Scientist: What surface does this minibinder cover on the acyl-CoA thioester hydrolase YbgC from Planctomycetota?

The target sequence is: MDGTSPESIELPHRHRIRVRYAETDQMGRVHHANYLLYLEEARTTMMEQLGWPYDELERSGLGLVVRSTDLRYRAAGFYGDRLVVETVVASIRGASVELSYAVRRESNGERLATAGTQLACVNLRSDPPAVQMLPEGLRRAFEACRGEL

The 64-residue starting binder is: NSAIDYLKVLLLFLKNSKDPKRREYLIRKIKIQSFFTSKDIGKDKELREEFDKVKKEFEEFVAQ

Co-folded model of the target and the binder:
């Protein structure tokens, strides 16, 4: 635990991103692929604030893999936009977690995208890699973030 | 298939990354992710063909 209290995290978790020029197409619109990066940044930042930095999880031999993702685009994001990615835990199982997200433009609150990801915990040190139960502490941290958007 | 689409996105990020640490991370991530995606799609012929194209493109890029 890195000194961050899981009980003090506000829900939904909010992660701020500034859209960079390289993340946009010729019309200045955020390329759809970058939304997946924004979701990953949001979930890893949330985990870090819960005391579970993702790089430390990997060094311990565990990882999270995307089993499925559902991303729905509502409006275009543009170069220079400041975005807020809202994240909650929709469901938890023994070895998996489902996260729900909303991506909003900070200036006007407009919802640009909504998403869900289904993640599985895997043992990175086994050969081949295998699905493994979430560490109890991580499962509890995710439970503390359950909610609806 | 949404997992194959995620792999395509990761490969795009790898091809556009100039930072050696980020490139190493993305290579490792793509390897692990592709293993589970391959397992998940099973014997579906159309998904196999789509996956194999992405995997071949990744392997060719890494070989450079």
């Amino acid at each position: 635990m890195d000194g961050t209290s899981p009980e003090s995290i506000e829900l939904p978790h909010r992660h701020r991103i500034r859209v960079r020029y390289a993340e946009t197409d010729q019309m200045g619109r955020v390329h759809h692929a970058n939304y997946l990066l924004y979701l990953e940044e949001a979930r890893t930042t949330m985990m870090e604030q819960l005391g579970w930095p993702y790089d430390e999880l990997e060094r311990s031999g565990l990882g999270l893999v995307v089993r499925s993702t559902d991303l729905r685009y509502r409006a275009a994001g543009f170069y220079g936009d400041r975005l807020v990615v809202e994240t909650v835990v929709a469901s938890i199982r023994g070895a998996s977690v489902e996260l729900s997200y909303a991506v909003r433009r900070e200036s006007n609150g407009e919802r640009l995208a909504t998403a869900g990801t289904q993640l599985a915990c895997v043992n990175l040190r086994s050969d081949p890699p295998a699905v493994q139960m979430l560490p109890e502490g991580l499962r509890r941290a995710f439970e503390a973030c359950r909610g609806e958007l | 298939n949404s997992a194959i689409d995620y792999l395509k996105v990761l490969l795009l990020f790898l091809k556009n990354s100039k930072d050696p640490k980020r490139r190493e991370y993305l290579i490792r991530k793509i390897k692990i992710q592709s293993f589970f995606t391959s397992k998940d799609i099973g014997k579906d012929k159309e998904l196999r063909e789509e996956f194999d194209k992405v995997k071949k493109e990744f392997e060719e890029f890494v070989a450079q």

Colleague: Two binder helices lie across a surface of target helices, strands and a proline-containing loop, where hydrophobic patches sit among charged side chains and exposed backbone. All structures and binding outcomes here are computed predictions rather than measurements.

Scientist: The first round pairs A3D in binder helix 1 with F36V in helix 2. What happens?

Colleague: Predicted binding is greatly reduced, so the start remains the current lead. Ala3 only grazes target Arg67, but Phe36 rests against target Val65, Val122, Pro129 and Ala130. The variant cannot be placed reliably, so it is only an inference that valine underfills this patch.

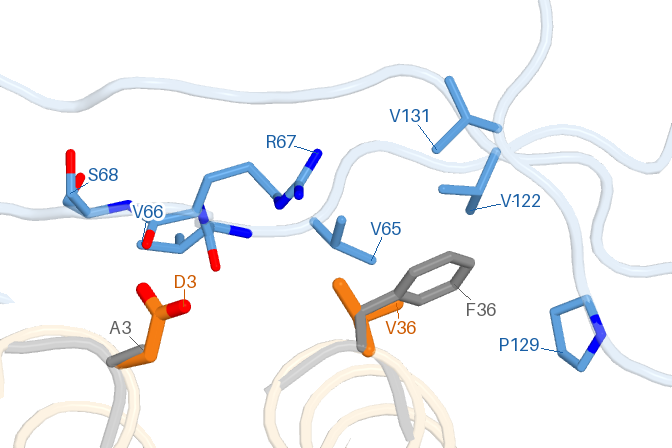
F36V and A3D laid onto the earlier pose near target Val65, Arg67 and Val122, with old side chains gray, new ones orange and target residues blue. Each close-up shows one of several predicted models, with close polar atoms joined by dashes; only those that persist from model to model count as bonds in the text.

Scientist: What about V9A in helix 1 with Y25R in helix 2?

Colleague: Predicted affinity increases, and both mutations carry forward. Ala9 keeps valine's contacts with target Ala33 and Leu36, while Arg25 gives up tyrosine's packing against target Glu58 and finds no stable partner. A smaller residue may fit better against the target helix, but the contacts don't settle the cause.

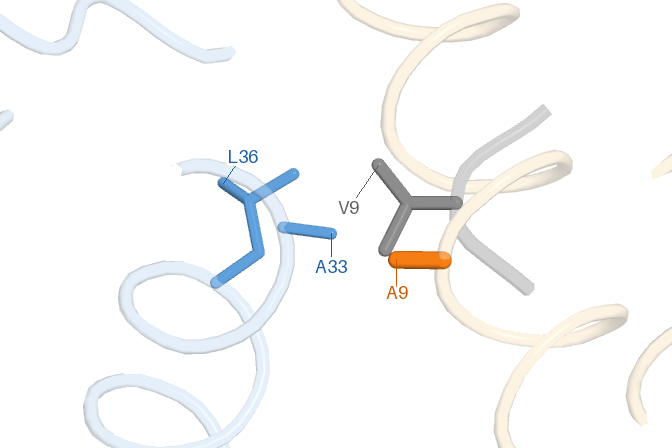
V9A beside target Ala33 and Leu36.

Scientist: And A9L with F36E?

Colleague: The pair is predicted to destabilize the complex severely and is dropped. No dependable binding arrangement emerges. Leucine might crowd target Ala33 and Leu36, and glutamate would bring a charge into the hydrophobic patch that binder Phe36 covers.

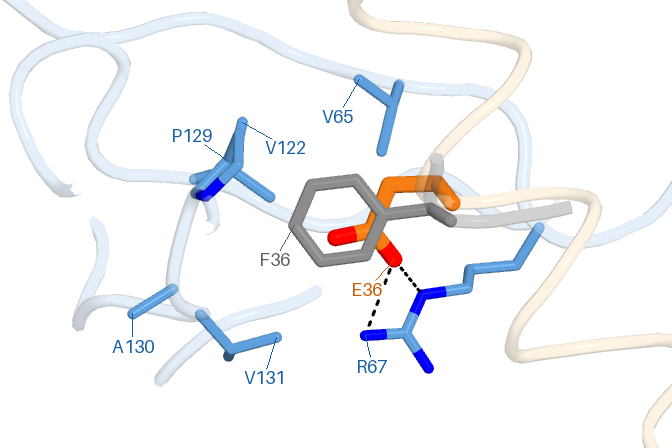
F36E near target Val65, Val122, Pro129 and Ala130.

Scientist: How does A3E fare with K29Q in helix 2?

Colleague: Predicted binding is essentially unchanged, and the current lead stays. Glu3 leans on target Arg67 more than alanine does, while Gln29 replaces a salt bridge to target Glu40 with a hydrogen bond. Binder Tyr6 trades its bond to Glu40 for contact with target Leu36. Gains and losses may cancel.

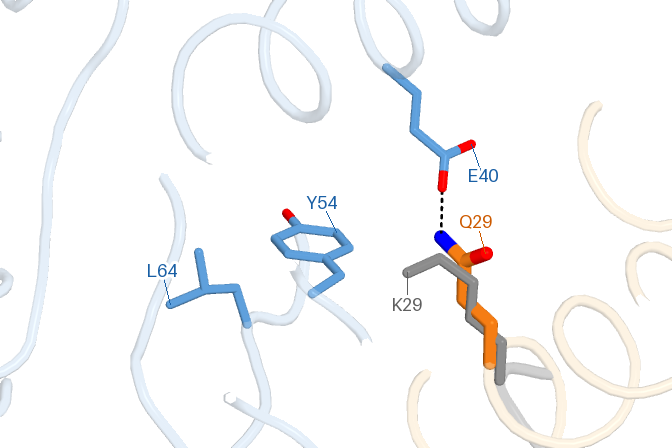
K29Q with target Glu40, Tyr54 and Leu64.

Scientist: What do Y6F in helix 1 and K29H do?

Colleague: Predicted affinity decreases, so neither is kept. Phe6 still touches target Val66 but lacks the hydroxyl that bonds to target Glu40. His29, shorter than lysine and mostly neutral, hardly reaches that glutamate. Losing the hydrogen bond and salt bridge together probably leaves the acid poorly paired.

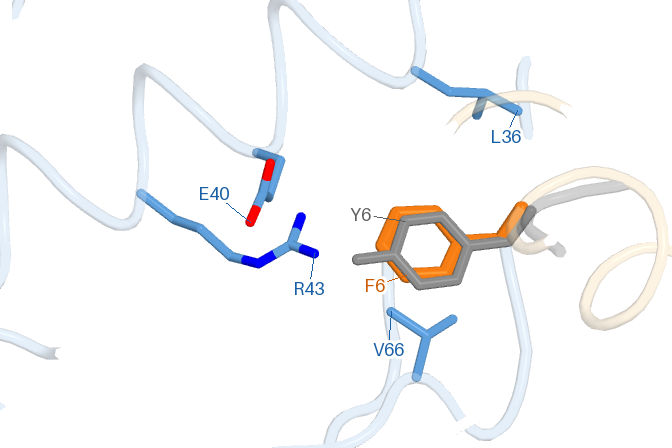
Y6F among target Leu36, Glu40, Arg43 and Val66.

Scientist: What comes of F13W in helix 1 and I32L in helix 2?

Colleague: Predicted binding is improved, making this the current lead. The larger Trp13 ring retains target Leu37 and also reaches Glu41. Leu32 keeps target Leu124 and Pro129 and adds Val65 and Val122, perhaps because it branches farther from the backbone than isoleucine. Either mutation could supply the gain.

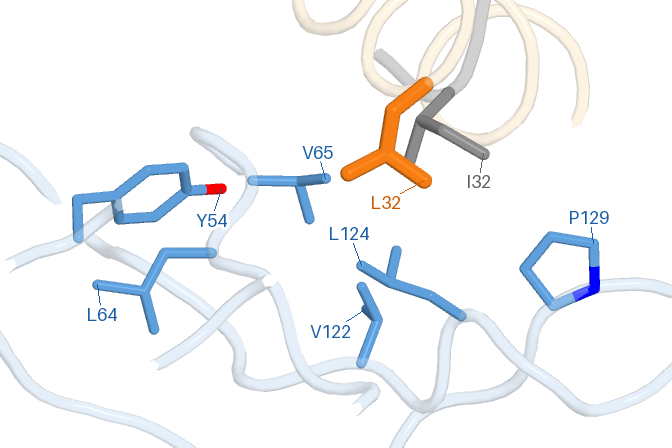
I32L near target Val65, Val122, Leu124 and Pro129.

Scientist: How about Q33Y and D40Y, both in helix 2?

Colleague: That variant is far inferior by the score and is set aside. Tyr33 preserves glutamine's hydrogen bond to the backbone of target Val66, but Tyr40 loses aspartate's salt bridge to target Arg67. Binder Ser2 also loses its backbone bond to target Thr69, and Ala9 leaves target Ala33 and Leu36, suggesting that the added bulk shifts helix 1.

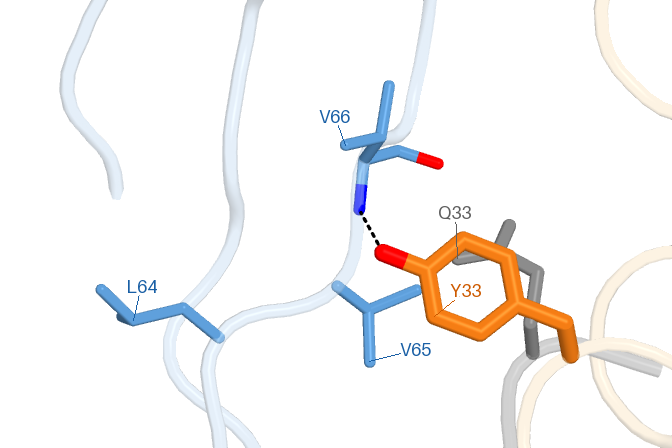
Q33Y alongside target Leu64, Val65 and Val66.

Scientist: What is the result of A9I with Q33I?

Colleague: Predicted affinity decreases sharply, and the current lead stands. Ala9 in the current lead meets target Ala33, Leu36 and Leu37; isoleucine keeps only the first two. Ile33 touches target Val65, but its side chain cannot hydrogen-bond to the Val66 backbone. Binder Tyr6 also loses its bond to target Glu40, so poorer fit and lost polar contacts may both contribute.

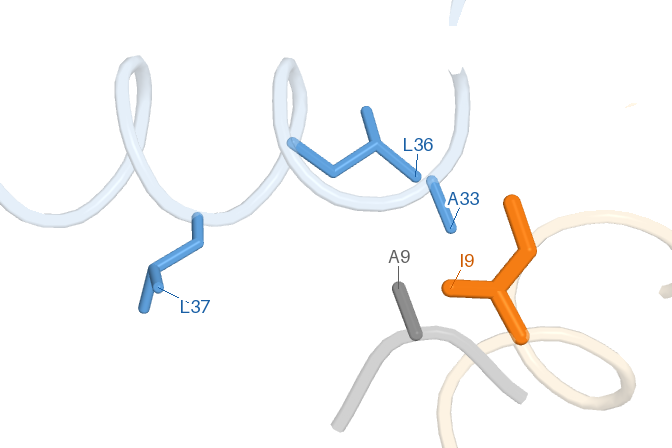
A9I facing target Ala33, Leu36 and Leu37.

Scientist: And Y6M together with F35Y in helix 2?

Colleague: Predicted binding is reduced, so both are left behind. Met6 lies against target Glu40 and Val66 without the hydrogen bonds Tyr6 now makes to target Glu40 and Arg43. Tyr35 covers target Pro128 and Pro129 just as phenylalanine does, which makes position 6 the likelier cause.

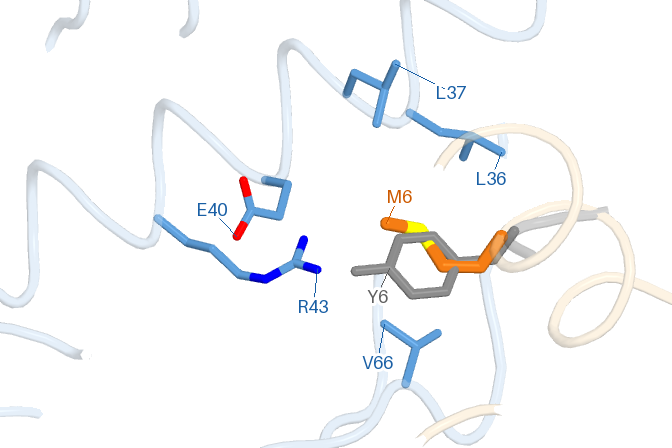
Y6M with target Glu40, Arg43 and Val66.

Scientist: Where does A9Y with F35L come out?

Colleague: It is predicted to destabilize the complex strongly and is not kept. Despite its size, Tyr9 loses alanine's contact with target Leu37. Leu35 holds target Pro129 but lets go of Pro128. Plausibly, a ring is too large at the first site and useful for spanning both prolines at the second.

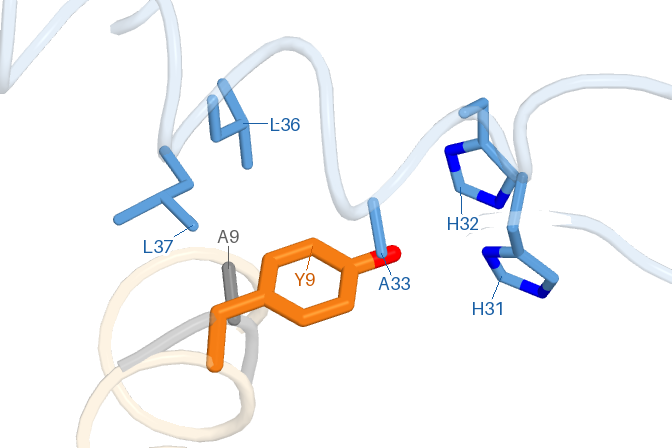
A9Y near target Ala33, Leu36 and Leu37.

Scientist: What happens with Y6I and R25K?

Colleague: The variant is inferior by the score, leaving the current lead in place. Lys25 forms a salt bridge with target Asp55, which arginine only brushes. Ile6 contacts target Leu36, Val66 and Thr69 but forfeits the bonds to Glu40 and Arg43. The new contacts apparently don't make up for removing tyrosine.

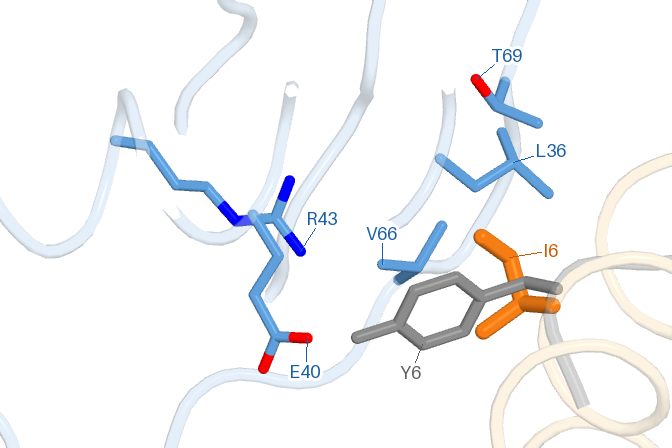
Y6I among target Leu36, Glu40, Val66 and Thr69.

Scientist: How do A3K and Y6S compare?

Colleague: Predicted binding is much reduced, and neither carries forward. Lys3 has no lasting contact, possibly because target Arg67 repels it. Ser6 still touches target Val66 but bonds to Thr69 instead of Glu40 and Arg43. Binder Ser2 and Ala9 lose some packing too, as though helix 1 sits less snugly.

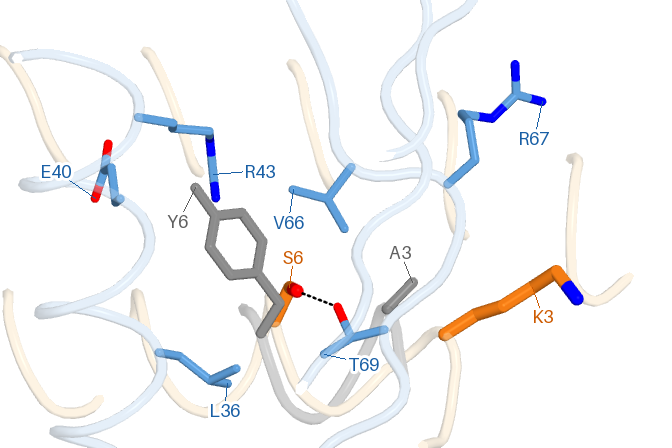
Y6S and A3K near target Glu40, Val66, Arg67 and Thr69.

Scientist: What about A3Q and N16R, both in helix 1?

Colleague: Predicted affinity increases greatly, and this becomes the current lead. Where alanine makes only glancing contact, Gln3 lies against target Arg67 and hydrogen-bonds to its backbone. Arg16 bonds to target Asn34, whereas the shorter asparagine has no regular partner. Binder Arg25 and Arg28 also gain salt bridges to target Asp55, although Tyr6 loses its bond to target Arg43. Securing both ends of helix 1 may explain the gain, but the two effects cannot be separated.

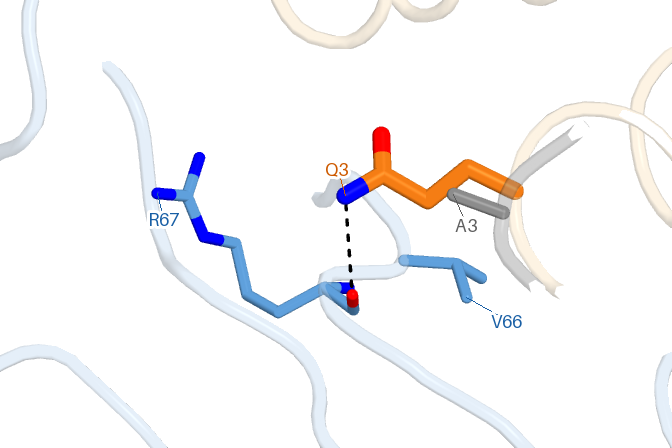
A3Q beside target Val66 and Arg67.

Scientist: And the round with A9F and F36K?

Colleague: A large destabilization of the complex is predicted, so the current lead stays. Phe9 contacts target Leu36, Leu37 and Glu40 but leaves Ala33. Lys36 retains only target Val65 from the hydrophobic patch and brings a positive charge near target Arg67, which loses its salt bridge to binder Asp40. Crowding and repulsion are both plausible.

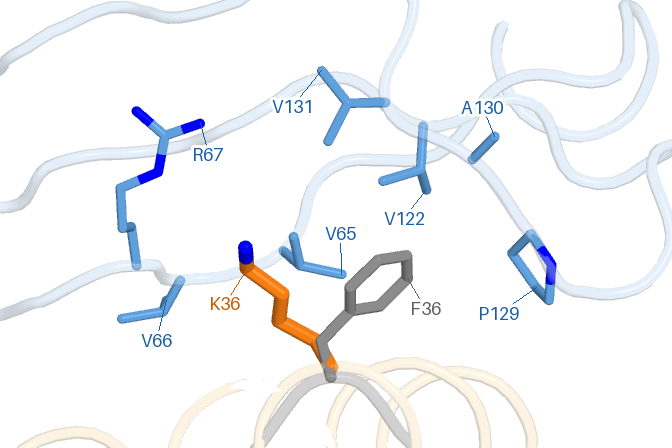
F36K near target Val65, Arg67, Val122 and Pro129.

Scientist: What does Y6F do when paired with D19S in a binder loop?

Colleague: Predicted binding is about the same, and the pair is not adopted. Neither residue at position 19 engages the target. Phe6 loses the hydrogen bond to target Glu40 but stays against Glu40 and Val66. The hydroxyl thus seems dispensable here, with binder Lys29 present. The earlier decline with Y6F may reflect K29H or the different background.

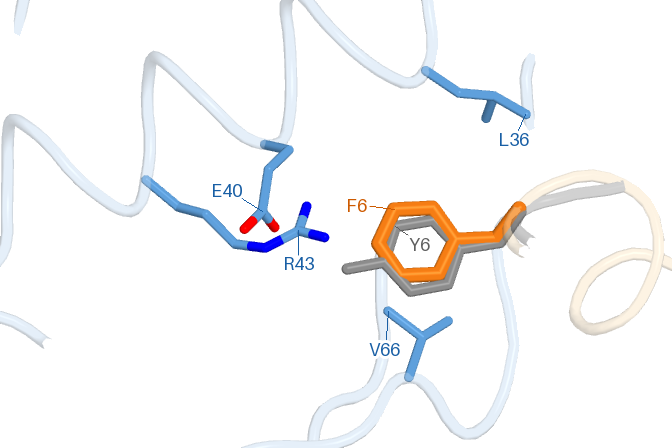
Y6F with target Leu36, Glu40, Arg43 and Val66.

Scientist: How about R22K in helix 2 and K43N in a loop?

Colleague: Predicted affinity is effectively unchanged, so the current lead holds. Neither position makes sustained contact with the target before or after. Binder Arg28 loses its salt bridge to target Asp55, as in the previous round, which suggests that this bridge contributes little.

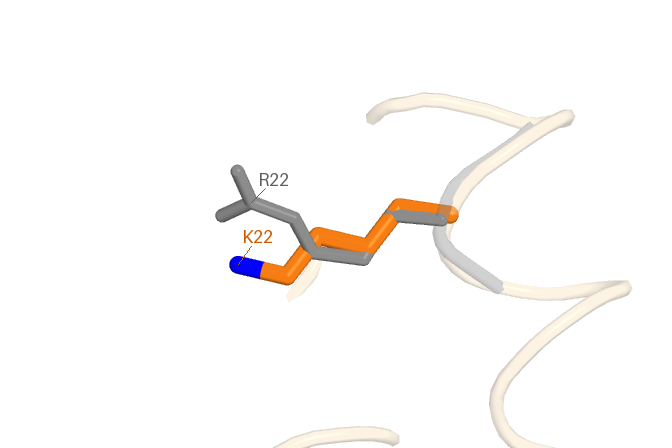
R22K, with no target residue close enough to be drawn.

Scientist: What follows from A9P and L12F in helix 1?

Colleague: The variant is far inferior by the score and is discarded. Pro9 keeps alanine's partners, and Phe12, like leucine, only skims the surface near target Asn34, but binder Arg16 loses its bond to that residue. Proline lacks the backbone hydrogen a helix needs, so distortion of helix 1 is a reasonable inference.

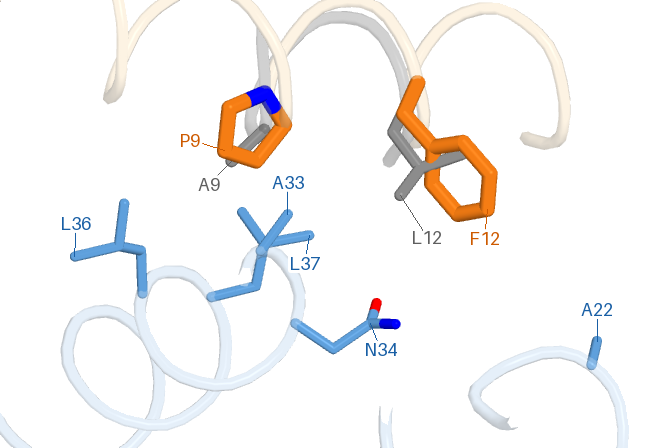
A9P and L12F near target Ala22, Ala33, Asn34, Leu36 and Leu37.

Scientist: Which design is best overall?

Colleague: The one carrying A3Q, V9A, F13W, N16R, Y25R and I32L. Its predicted binding is greatly improved over the start, and its interface is modelled with confidence.

Its sequence is: NSQIDYLKALLLWLKRSKDPKRRERLIRKIKLQSFFTSKDIGKDKELREEFDKVKKEFEEFVAQ

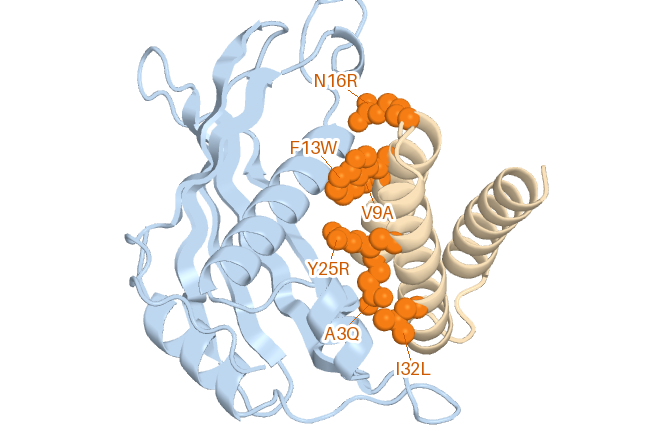
The whole final complex, with the target pale blue, the binder pale orange and side chains that differ from the start as orange spheres.

Scientist: So what does this target want from a binder?

Colleague: The predictions favor hydrophobic side chains on helix 2: Leu32 and Phe36 over target Val65, Val122 and Pro129, and a ring at 35 across target Pro128 and Pro129. On helix 1, they favor an aromatic residue at 6 against target Val66, a small alanine at 9 against the target helix, and tryptophan at 13 over target Leu37 and Glu41.

Around that core, they favor matched polar partners. Binder Ser2, Gln3 and Gln33 hydrogen-bond to the target strand's backbone, and Arg16 reaches target Asn34. Binder Arg25, Lys29 and Asp40 complement target Asp55, Glu40 and Arg67, respectively.

The predictions disfavor bulk or proline at binder position 9, small or charged residues at 36, nonaromatic residues at 6, and large hydrophobic replacements at 33 and 40. Because the mutations all come in pairs, each preference for a single position remains an inference.